# Reading substitutions at a minibinder interface

The surface this binder covers is a patch of hydrophobic strands, bordered on one side by a charged loop and on the other by a loop rich in glycine and proline. It belongs to the FAD-binding FR-type domain of the dihydroorotate dehydrogenase B (NAD(+)) electron transfer subunit homolog from *Thermotoga maritima*.

Target sequence: GGTALNEIVKKVKIAEDVFDFWIHSPSVSKEARPGQFVVIRLHEKGERIPLTVADTKPEEGLFRMVVKVVGKTTHELSLKKEGDTILDVVGPLGNPSEI

The starting design is a helical minibinder of 84 residues: NEKKRLIKIAQRVFAYIAAFYYGLTKREKKNMVKFLRKNVGLSKKKAEDFAEYMVKNSEKFYKKLRKLPDEELAEAIFEEIRKR

Computed backbone of the complex, before any changes:
């Protein structure tokens, strides 16, 4: 039961070409800090792209990505809906933002 | 031992290569070395040589590897590890 791994739990269009996603990934949510990134792949034939972790809610198993549509994969991501899953989410990597 | 384990390792190695391509080399190079020693069993020298090679060639490998299916990604990465 419960929310599927890499499920898009919440999706909000916040500007014409910018979308705010909350993704269910307990491991990423607990390990990542804002400013780090994950590498995603939407489907078996898809390319791997890096996306920045904008925020996390570890107790809910969620992390946030704010995505600007700039190419094929980010466009495909922007067409996904709440309840859809992302095939691979790998990370975190990179340096956290200094606060 | 499982094919899925090798694929997971390769996915993480690719993520380090992506980090290098985007200029996040200093810290992530050290992280890759630690990862390779722990999860692949490479000696310190071999892990460092591989990581340095990937930093130097990050654009080539990022562009080559980012579209590969999982099994081909794993084959390519482990072949490069063997070459050093």
């Amino acid at each position: 039961g419960g929310t599927a791994l890499n499920e898009i739990v919440k999706k909000v269009k916040i500007a014409e070409d910018v979308f705010d996603f909350w993704i269910h990934s307990p491991s990423v949510s607990k390990e990542a800090r804002p400013g780090q990134f994950v590498v995603i792949r939407l489907h078996e034939k898809g390319e791997r792209i890096p996306l920045t972790v904008a925020d996390t809610k570890p107790e809910e198993g969620l992390f946030r990505m704010v995505v600007k549509v700039v190419g094929k994969t980010t466009h495909e991501l922007s067409l996904k809906k709440e309840g859809d899953t992302i095939l691979d989410v790998v990370g975190p990597l990179g340096n956290p933002s200094e606060i | 031992n499982e094919k899925k384990r090798l694929i997971k390792i390769a996915q993480r190695v690719f993520a380090y290569i992506a980090a290098f391509y985007y200029g996040l080399t200093k810290r992530e190079k050290k992280n890759m070395v630690k990862f390779l020693r722990k999860n692949v069993g490479l000696s310190k020298k071999k892990a460092e040589d591989f990581a340095e090679y990937m930093v130097k060639n990050s654009e080539k490998f990022y562009k080559k590897l980012r579209k590969l299916p999982d099994e081909e990604l794993a084959e390519a990465i482990f072949e490069e590890i063997r070459k050093r």

The target's strands present Phe37, Val39, Pro50 and Val90. Its charged loop carries Glu47 and Arg48, and the other loop runs from Gly91 to Ile99. All structures and binding outcomes here are computational estimates, and none has been measured. Each variant is built on and compared with the current lead, initially the starting design.

## Y16F and E28L

Is Y16F with E28L expected to enhance or reduce affinity? It is expected to reduce it.

Binder Phe16 rests against target Leu93, as the tyrosine does. Binder Leu28 still touches target Gly94 but loses the glutamate's hydrogen bond to that backbone and its contact with Leu93. Those losses may outweigh new bonds to target Asn95, though neither substitution is isolated. Both are dropped.

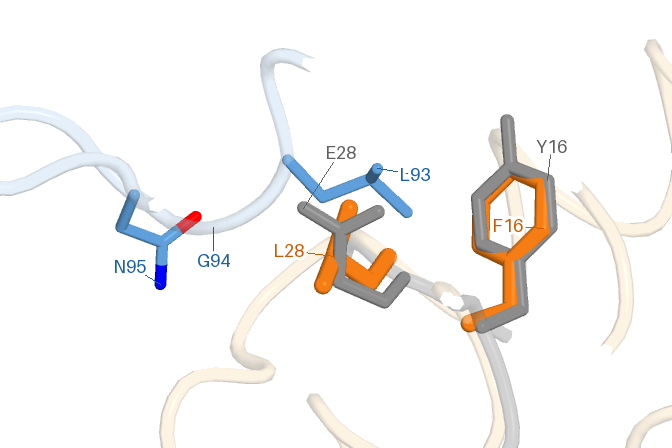
E28L and Y16F near target Leu93, Gly94 and Asn95, with old side chains gray, new ones orange and target residues blue. In every panel, a dashed line is a polar contact in that particular model; the text goes by what most predictions agree on, which may be fewer bonds.

## A15S and Y22M

Is the A15S, Y22M variant predicted to be the better binder? No, it is predicted to be comparable.

Binder Ser15 keeps alanine's contact with target Leu93, while Met22 retains target Pro50 and adds Phe37. A flexible hydrophobic chain seems able to stand in for the ring at 22. The lead is unchanged.

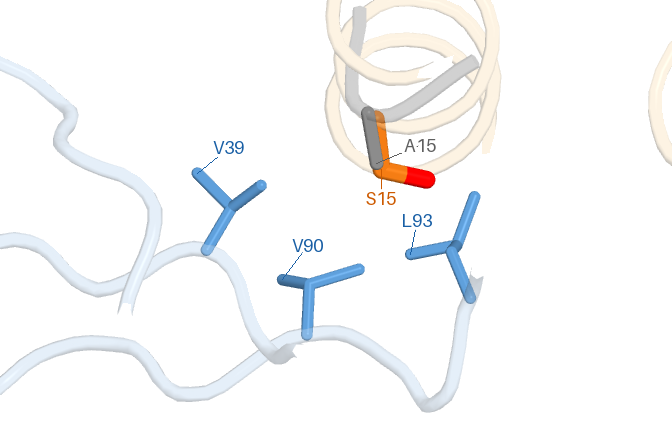
A15S with target Val39, Val90 and Leu93.

## A15W and E28Y

What do A15W and E28Y do to binding? They are predicted to weaken it.

Binder Trp15 reaches beyond target Leu93 to Gly91 and Pro92, hydrogen bonding to the proline's backbone. However, binder Arg12 loses target Gly91, and binder positions 16 and 28 lose Leu93, although Tyr28 keeps the Gly94 bond. The added bulk may displace useful neighbors, and the pair is set aside.

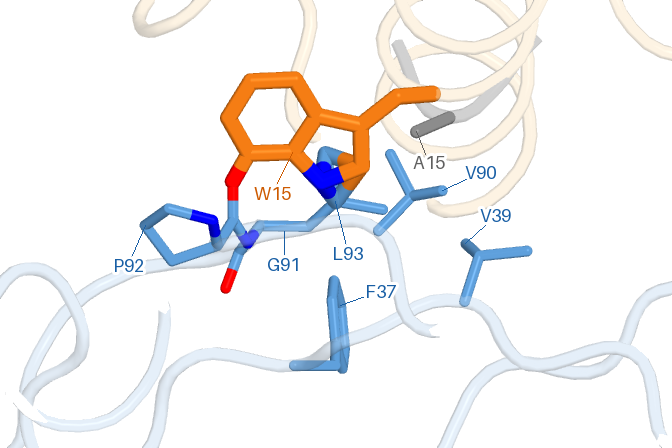
A15W with target Gly91, Pro92, Leu93 and nearby strand residues.

## Y22T and E28I

Quick check on Y22T with E28I: gain, loss, or wash? A large predicted loss.

The variant cannot be placed reliably, so its contacts are unknown. In the lead, which stays, Tyr22 meets target Pro50 and Glu28 bonds to target Gly94. Threonine may be too short for the first role, and an isoleucine side chain cannot fill the second.

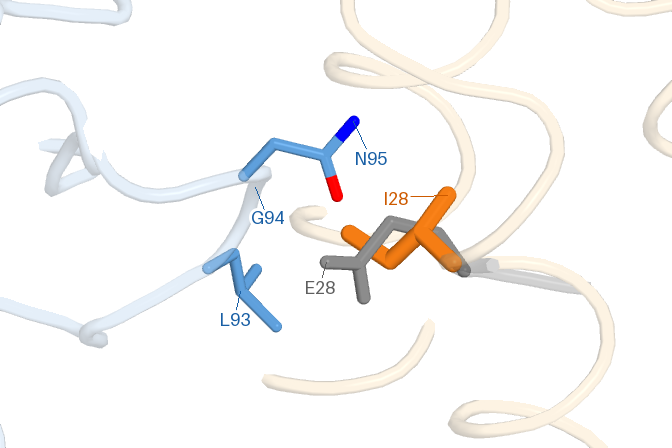
E28I with target Leu93, Gly94 and Asn95.

## F14L and Y62M

Should F14L with Y62M raise or lower affinity? The pair is expected to lower it.

Binder Phe14 lies against target Val39 and Arg48, while Tyr62 only grazes target Arg48 and Pro50. The variant has no dependable bound structure. Losing aromatic surface around the arginine is a possible cause, and both rings are retained.

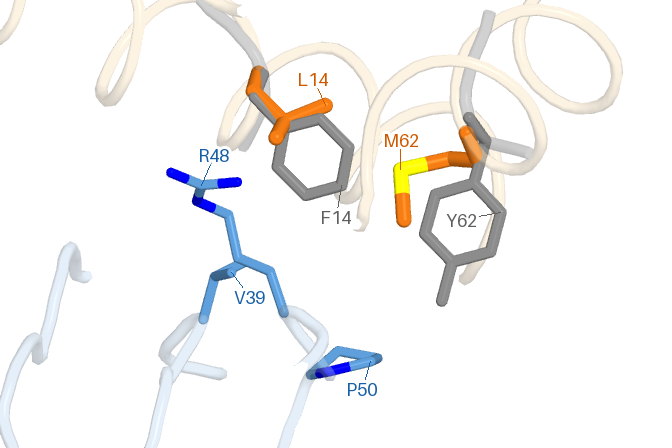
F14L and Y62M with target Val39, Arg48 and Pro50.

## Y22L and L24E

Is the Y22L, L24E variant predicted to bind better? Yes, it is predicted to be far better.

Binder Leu22 keeps target Pro50 and takes over Phe37, previously contacted by binder Leu24. Glu24 instead lies along target Gly94 and Asn95, hydrogen bonding to the asparagine's backbone and side chain. This plausibly matches hydrophobic chemistry to the strands and polar chemistry to the loop. Both substitutions enter the current lead, and their contributions cannot be separated.

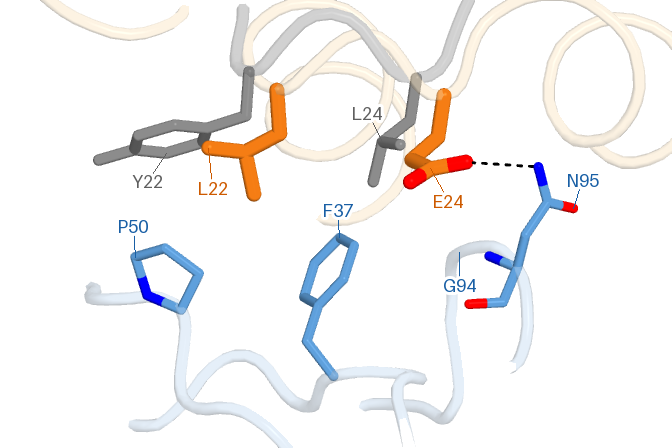
L24E and Y22L with target Phe37, Pro50, Gly94 and Asn95.

## Y62L

What does Y62L do to binding? It weakens predicted binding.

Binder Tyr62 merely brushes target Arg48 and Pro50, and leucine makes no lasting contact. Elsewhere, binder Arg66 loses its salt bridge to target Glu47, and binder Leu73 leaves Arg48. The tyrosine, which is kept, may help position its neighbors.

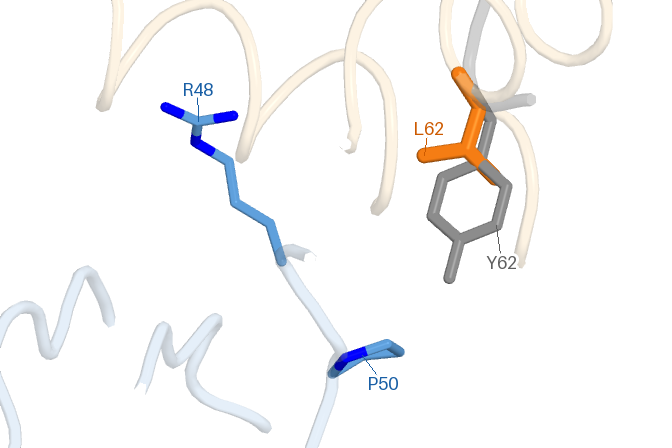
Y62L with target Arg48 and Pro50.

## R66S

Is R66S a gain, a loss, or a wash? The prediction is a wash.

Binder Ser66 gives up the salt bridge to target Glu47 but keeps its backbone hydrogen bonds to Arg48. Binder Gln11 and Arg12 also lose contacts with target Asp88 and Gly91, respectively. The salt bridge appears dispensable, perhaps because the main chain does the work. The lead keeps Arg66.

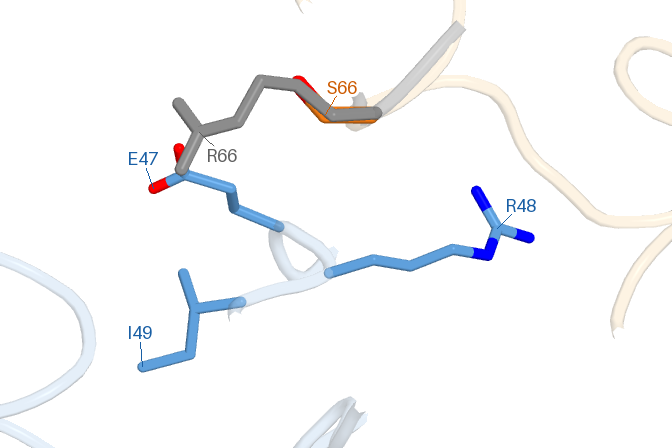
R66S with target Glu47, Arg48 and Ile49.

## Q11N and R66W

Are Q11N and R66W expected to enhance or reduce affinity? Together they are expected to reduce it.

Binder position 11 switches its hydrogen bond from target Asp88 to Arg48. Trp66 leans on target Glu47 and Ile49, losing the salt bridge and part of the backbone bonding to Arg48. Contacts with target Gly91 and Val39 also disappear. A new bond from binder Tyr62 to Arg48 apparently fails to compensate, and the lead stands.

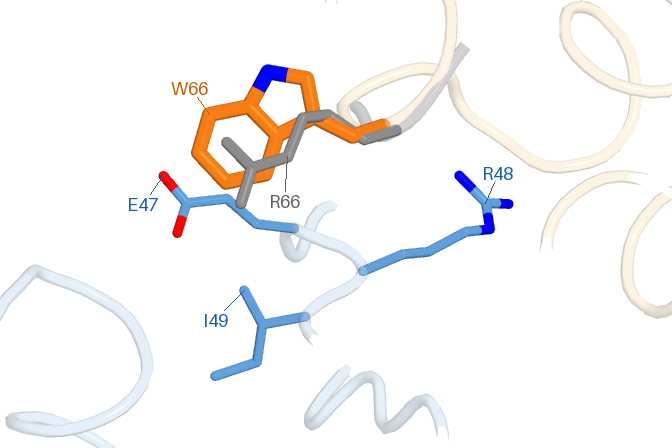
R66W with target Glu47, Arg48 and Ile49.

## R66E and L73D

Is the R66E, L73D variant predicted to be the better binder? No, it is predicted to be far worse.

No reliable complex emerges, and the pair is discarded. Judging from the lead, binder Glu66 could repel target Glu47, which arginine attracts, and Asp73 would remove leucine's nonpolar contact with target Arg48.

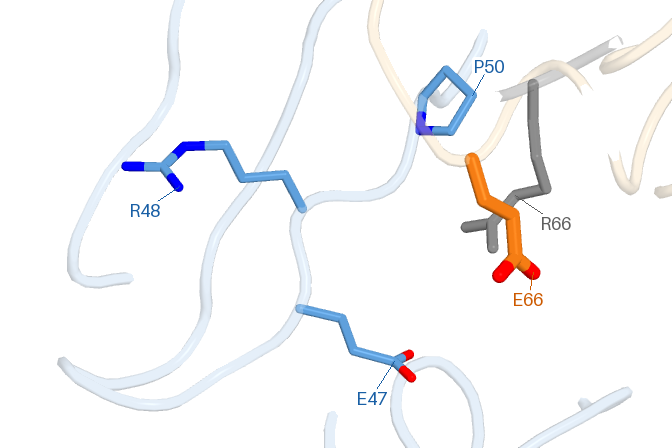
R66E with target Glu47, Arg48 and Pro50, the old binder superimposed on the new pose.

## A18Y and E24S

What do A18Y and E24S do to binding? They sharply weaken it in the prediction.

Binder Ala18 scarcely reaches target Phe37 and Val39, whereas tyrosine presses on Val39, Ile49 and Pro50. Meanwhile binder Phe14 loses Val39, Leu73 loses target Arg48, and Ser24 lacks glutamate's bonds to target Asn95. Crowding, lost bonding or both could be responsible. Neither substitution is kept.

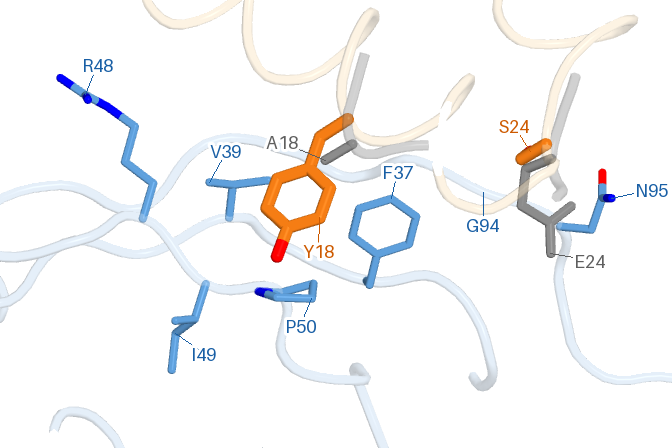
A18Y and E24S with target residues including Val39, Ile49, Pro50 and Asn95.

## V13T and A15Y

Quick check on V13T with A15Y: gain, loss, or wash? A slight predicted gain.

Binder Ala15 touches target Val39 and Leu93. Tyrosine spans target Phe37, Val39, Val90, Gly91 and Pro92 and hydrogen bonds to the Phe37 backbone, though binder Tyr16 and Ala19 lose Leu93. Binder position 13 has no stable target contact either way, making Tyr15 the likelier, but unproven, contributor. Both join the current lead.

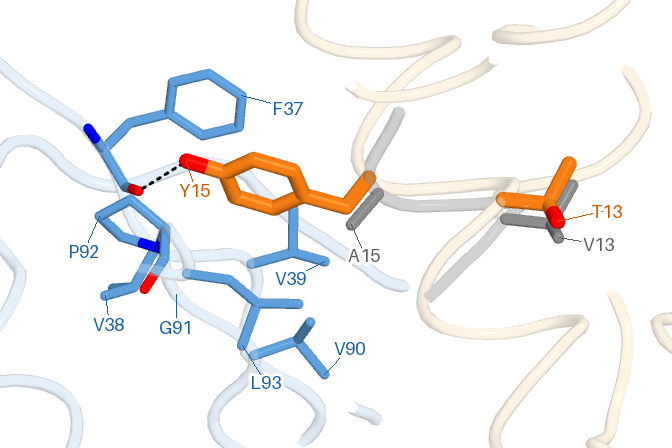
A15Y and V13T with target Phe37 through Val39 and Val90 through Leu93.

## R12H and Y15V

Should R12H with Y15V raise or lower affinity? The pair is expected to lower it.

Binder His12 trades arginine's contacts with target Gly91 and Leu93 for Val90, Ile99 and a hydrogen bond to Ser97. Binder Val15 still meets the strands but loses target Gly91, Pro92 and the Phe37 backbone bond, plausibly for lack of reach and a hydroxyl. The lead is unchanged.

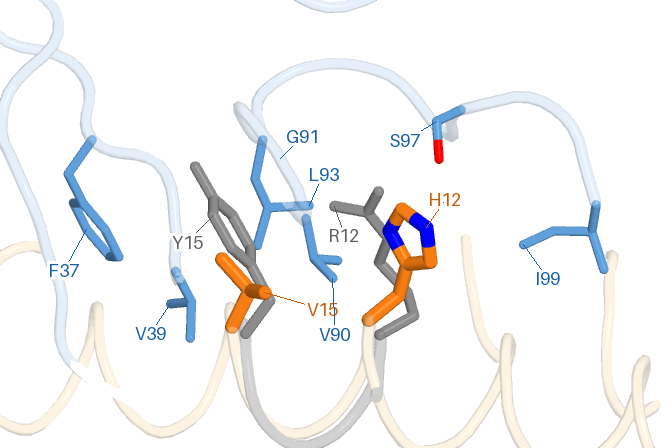
Y15V and R12H with target residues including Phe37, Val90, Ser97 and Ile99.

## R12H

Is R12H alone predicted to give the better binder? Yes, it is predicted to be slightly better.

Binder His12 loses the bond to target Gly91, keeps Leu93 and adds Val90 and Ile99, while binder Phe35 gains Leu93. A compact ring may suit this hydrophobic patch better than a long, charged chain. R12H enters the current lead, and the comparison points to Y15V as the previous variant's liability.

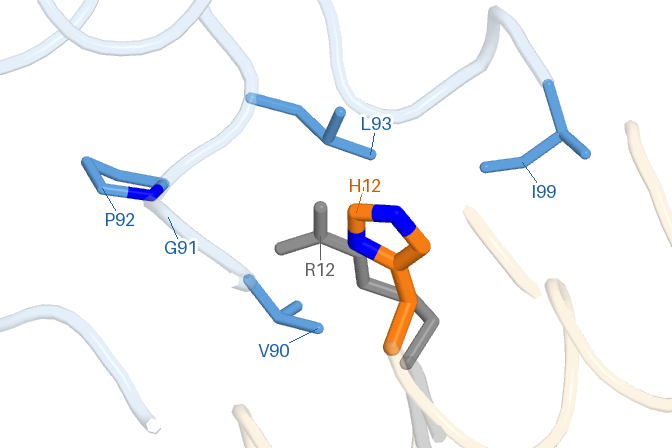
R12H with target Val90 through Leu93 and Ile99.

## Q11D and R66N

What do Q11D and R66N do to binding? They weaken modelled binding.

Binder Gln11 sits against target Val90, but aspartate only skims Val90 and Arg48. Asn66 keeps backbone bonds to target Arg48 without the Glu47 salt bridge. Binder His12 also loses Val90, and binder Leu65 its Arg48 bond. Since serine is tolerated at 66, poorer coverage of Val90 is a reasonable suspect. The lead stays.

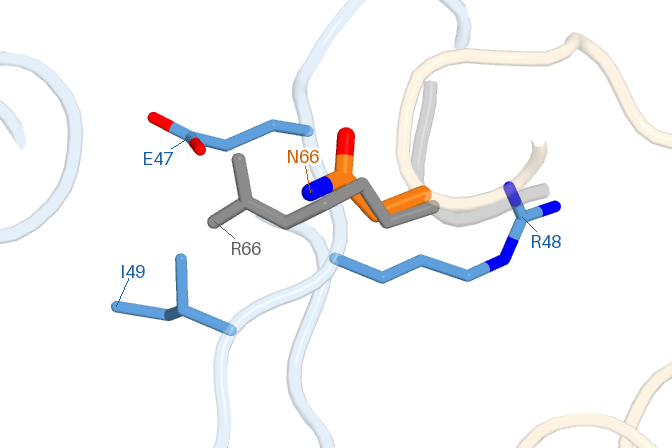
R66N with target Glu47, Arg48 and Ile49.

## F14W and N39W

Are F14W and N39W a gain, a loss, or a wash? A large predicted loss.

In the lead, Phe14 fits against target Val39 and Arg48, and Asn39 hydrogen bonds to the backbone of target Pro96, Ser97 and Ile99. Tryptophan could overcrowd either site, but the variant's placement is too uncertain to tell. Neither substitution is adopted.

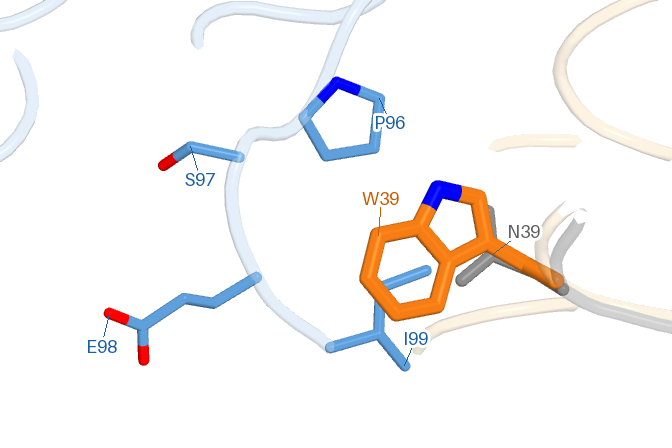
N39W with target Pro96 through Ile99, the old binder superimposed on the new pose.

## The resulting design

The best design carries R12H, V13T, A15Y, Y22L and L24E and is predicted to bind far better than the start, with a confidently modelled interface.

Its sequence: NEKKRLIKIAQHTFYYIAAFYLGETKREKKNMVKFLRKNVGLSKKKAEDFAEYMVKNSEKFYKKLRKLPDEELAEAIFEEIRKR

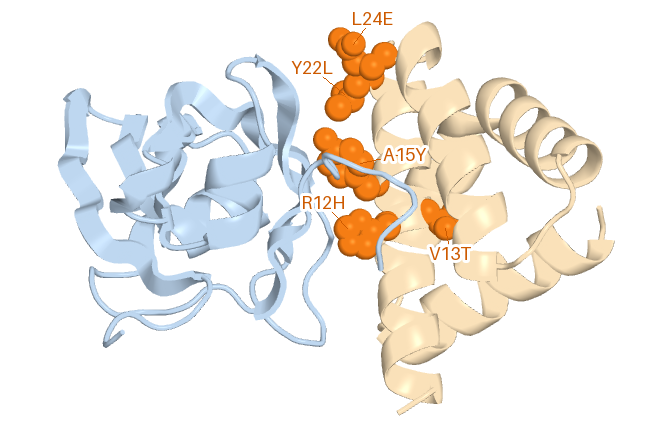
The whole final complex, with the target pale blue, the binder pale orange and substituted side chains as orange spheres.

## What this target wants

Over the target's strands, the predictions favor binder Phe14 against Val39 and Arg48, a medium hydrophobic residue at 22 against Phe37 and Pro50, and Tyr15, which combines broad packing with a hydrogen bond to the target backbone.

Along the target's Gly91 to Ile99 loop, they favor a compact ring at binder position 12, alongside hydrophobic Phe35 and hydrogen-bonding Asn39. Binder Glu24 arrives with Leu22 in the largest predicted gain, although its bonds to target Asn95 are not among the final contacts.

At the charged loop, the favored design holds target Arg48 through the backbones of binder residues 65, 66 and 68, with Leu73 against it and Asp70 forming salt bridges to it and to target Arg41. Binder Tyr62 is worth keeping despite its light contact, while position 66 tolerates serine.

The predictions disfavor leucine at binder position 62 and valine in place of Tyr15. With less certainty, because these substitutions come in pairs, they also discourage large rings at 18 and 39, tryptophan at 14, acids at 11, 66 and 73, and hydrophobic replacements for Glu28.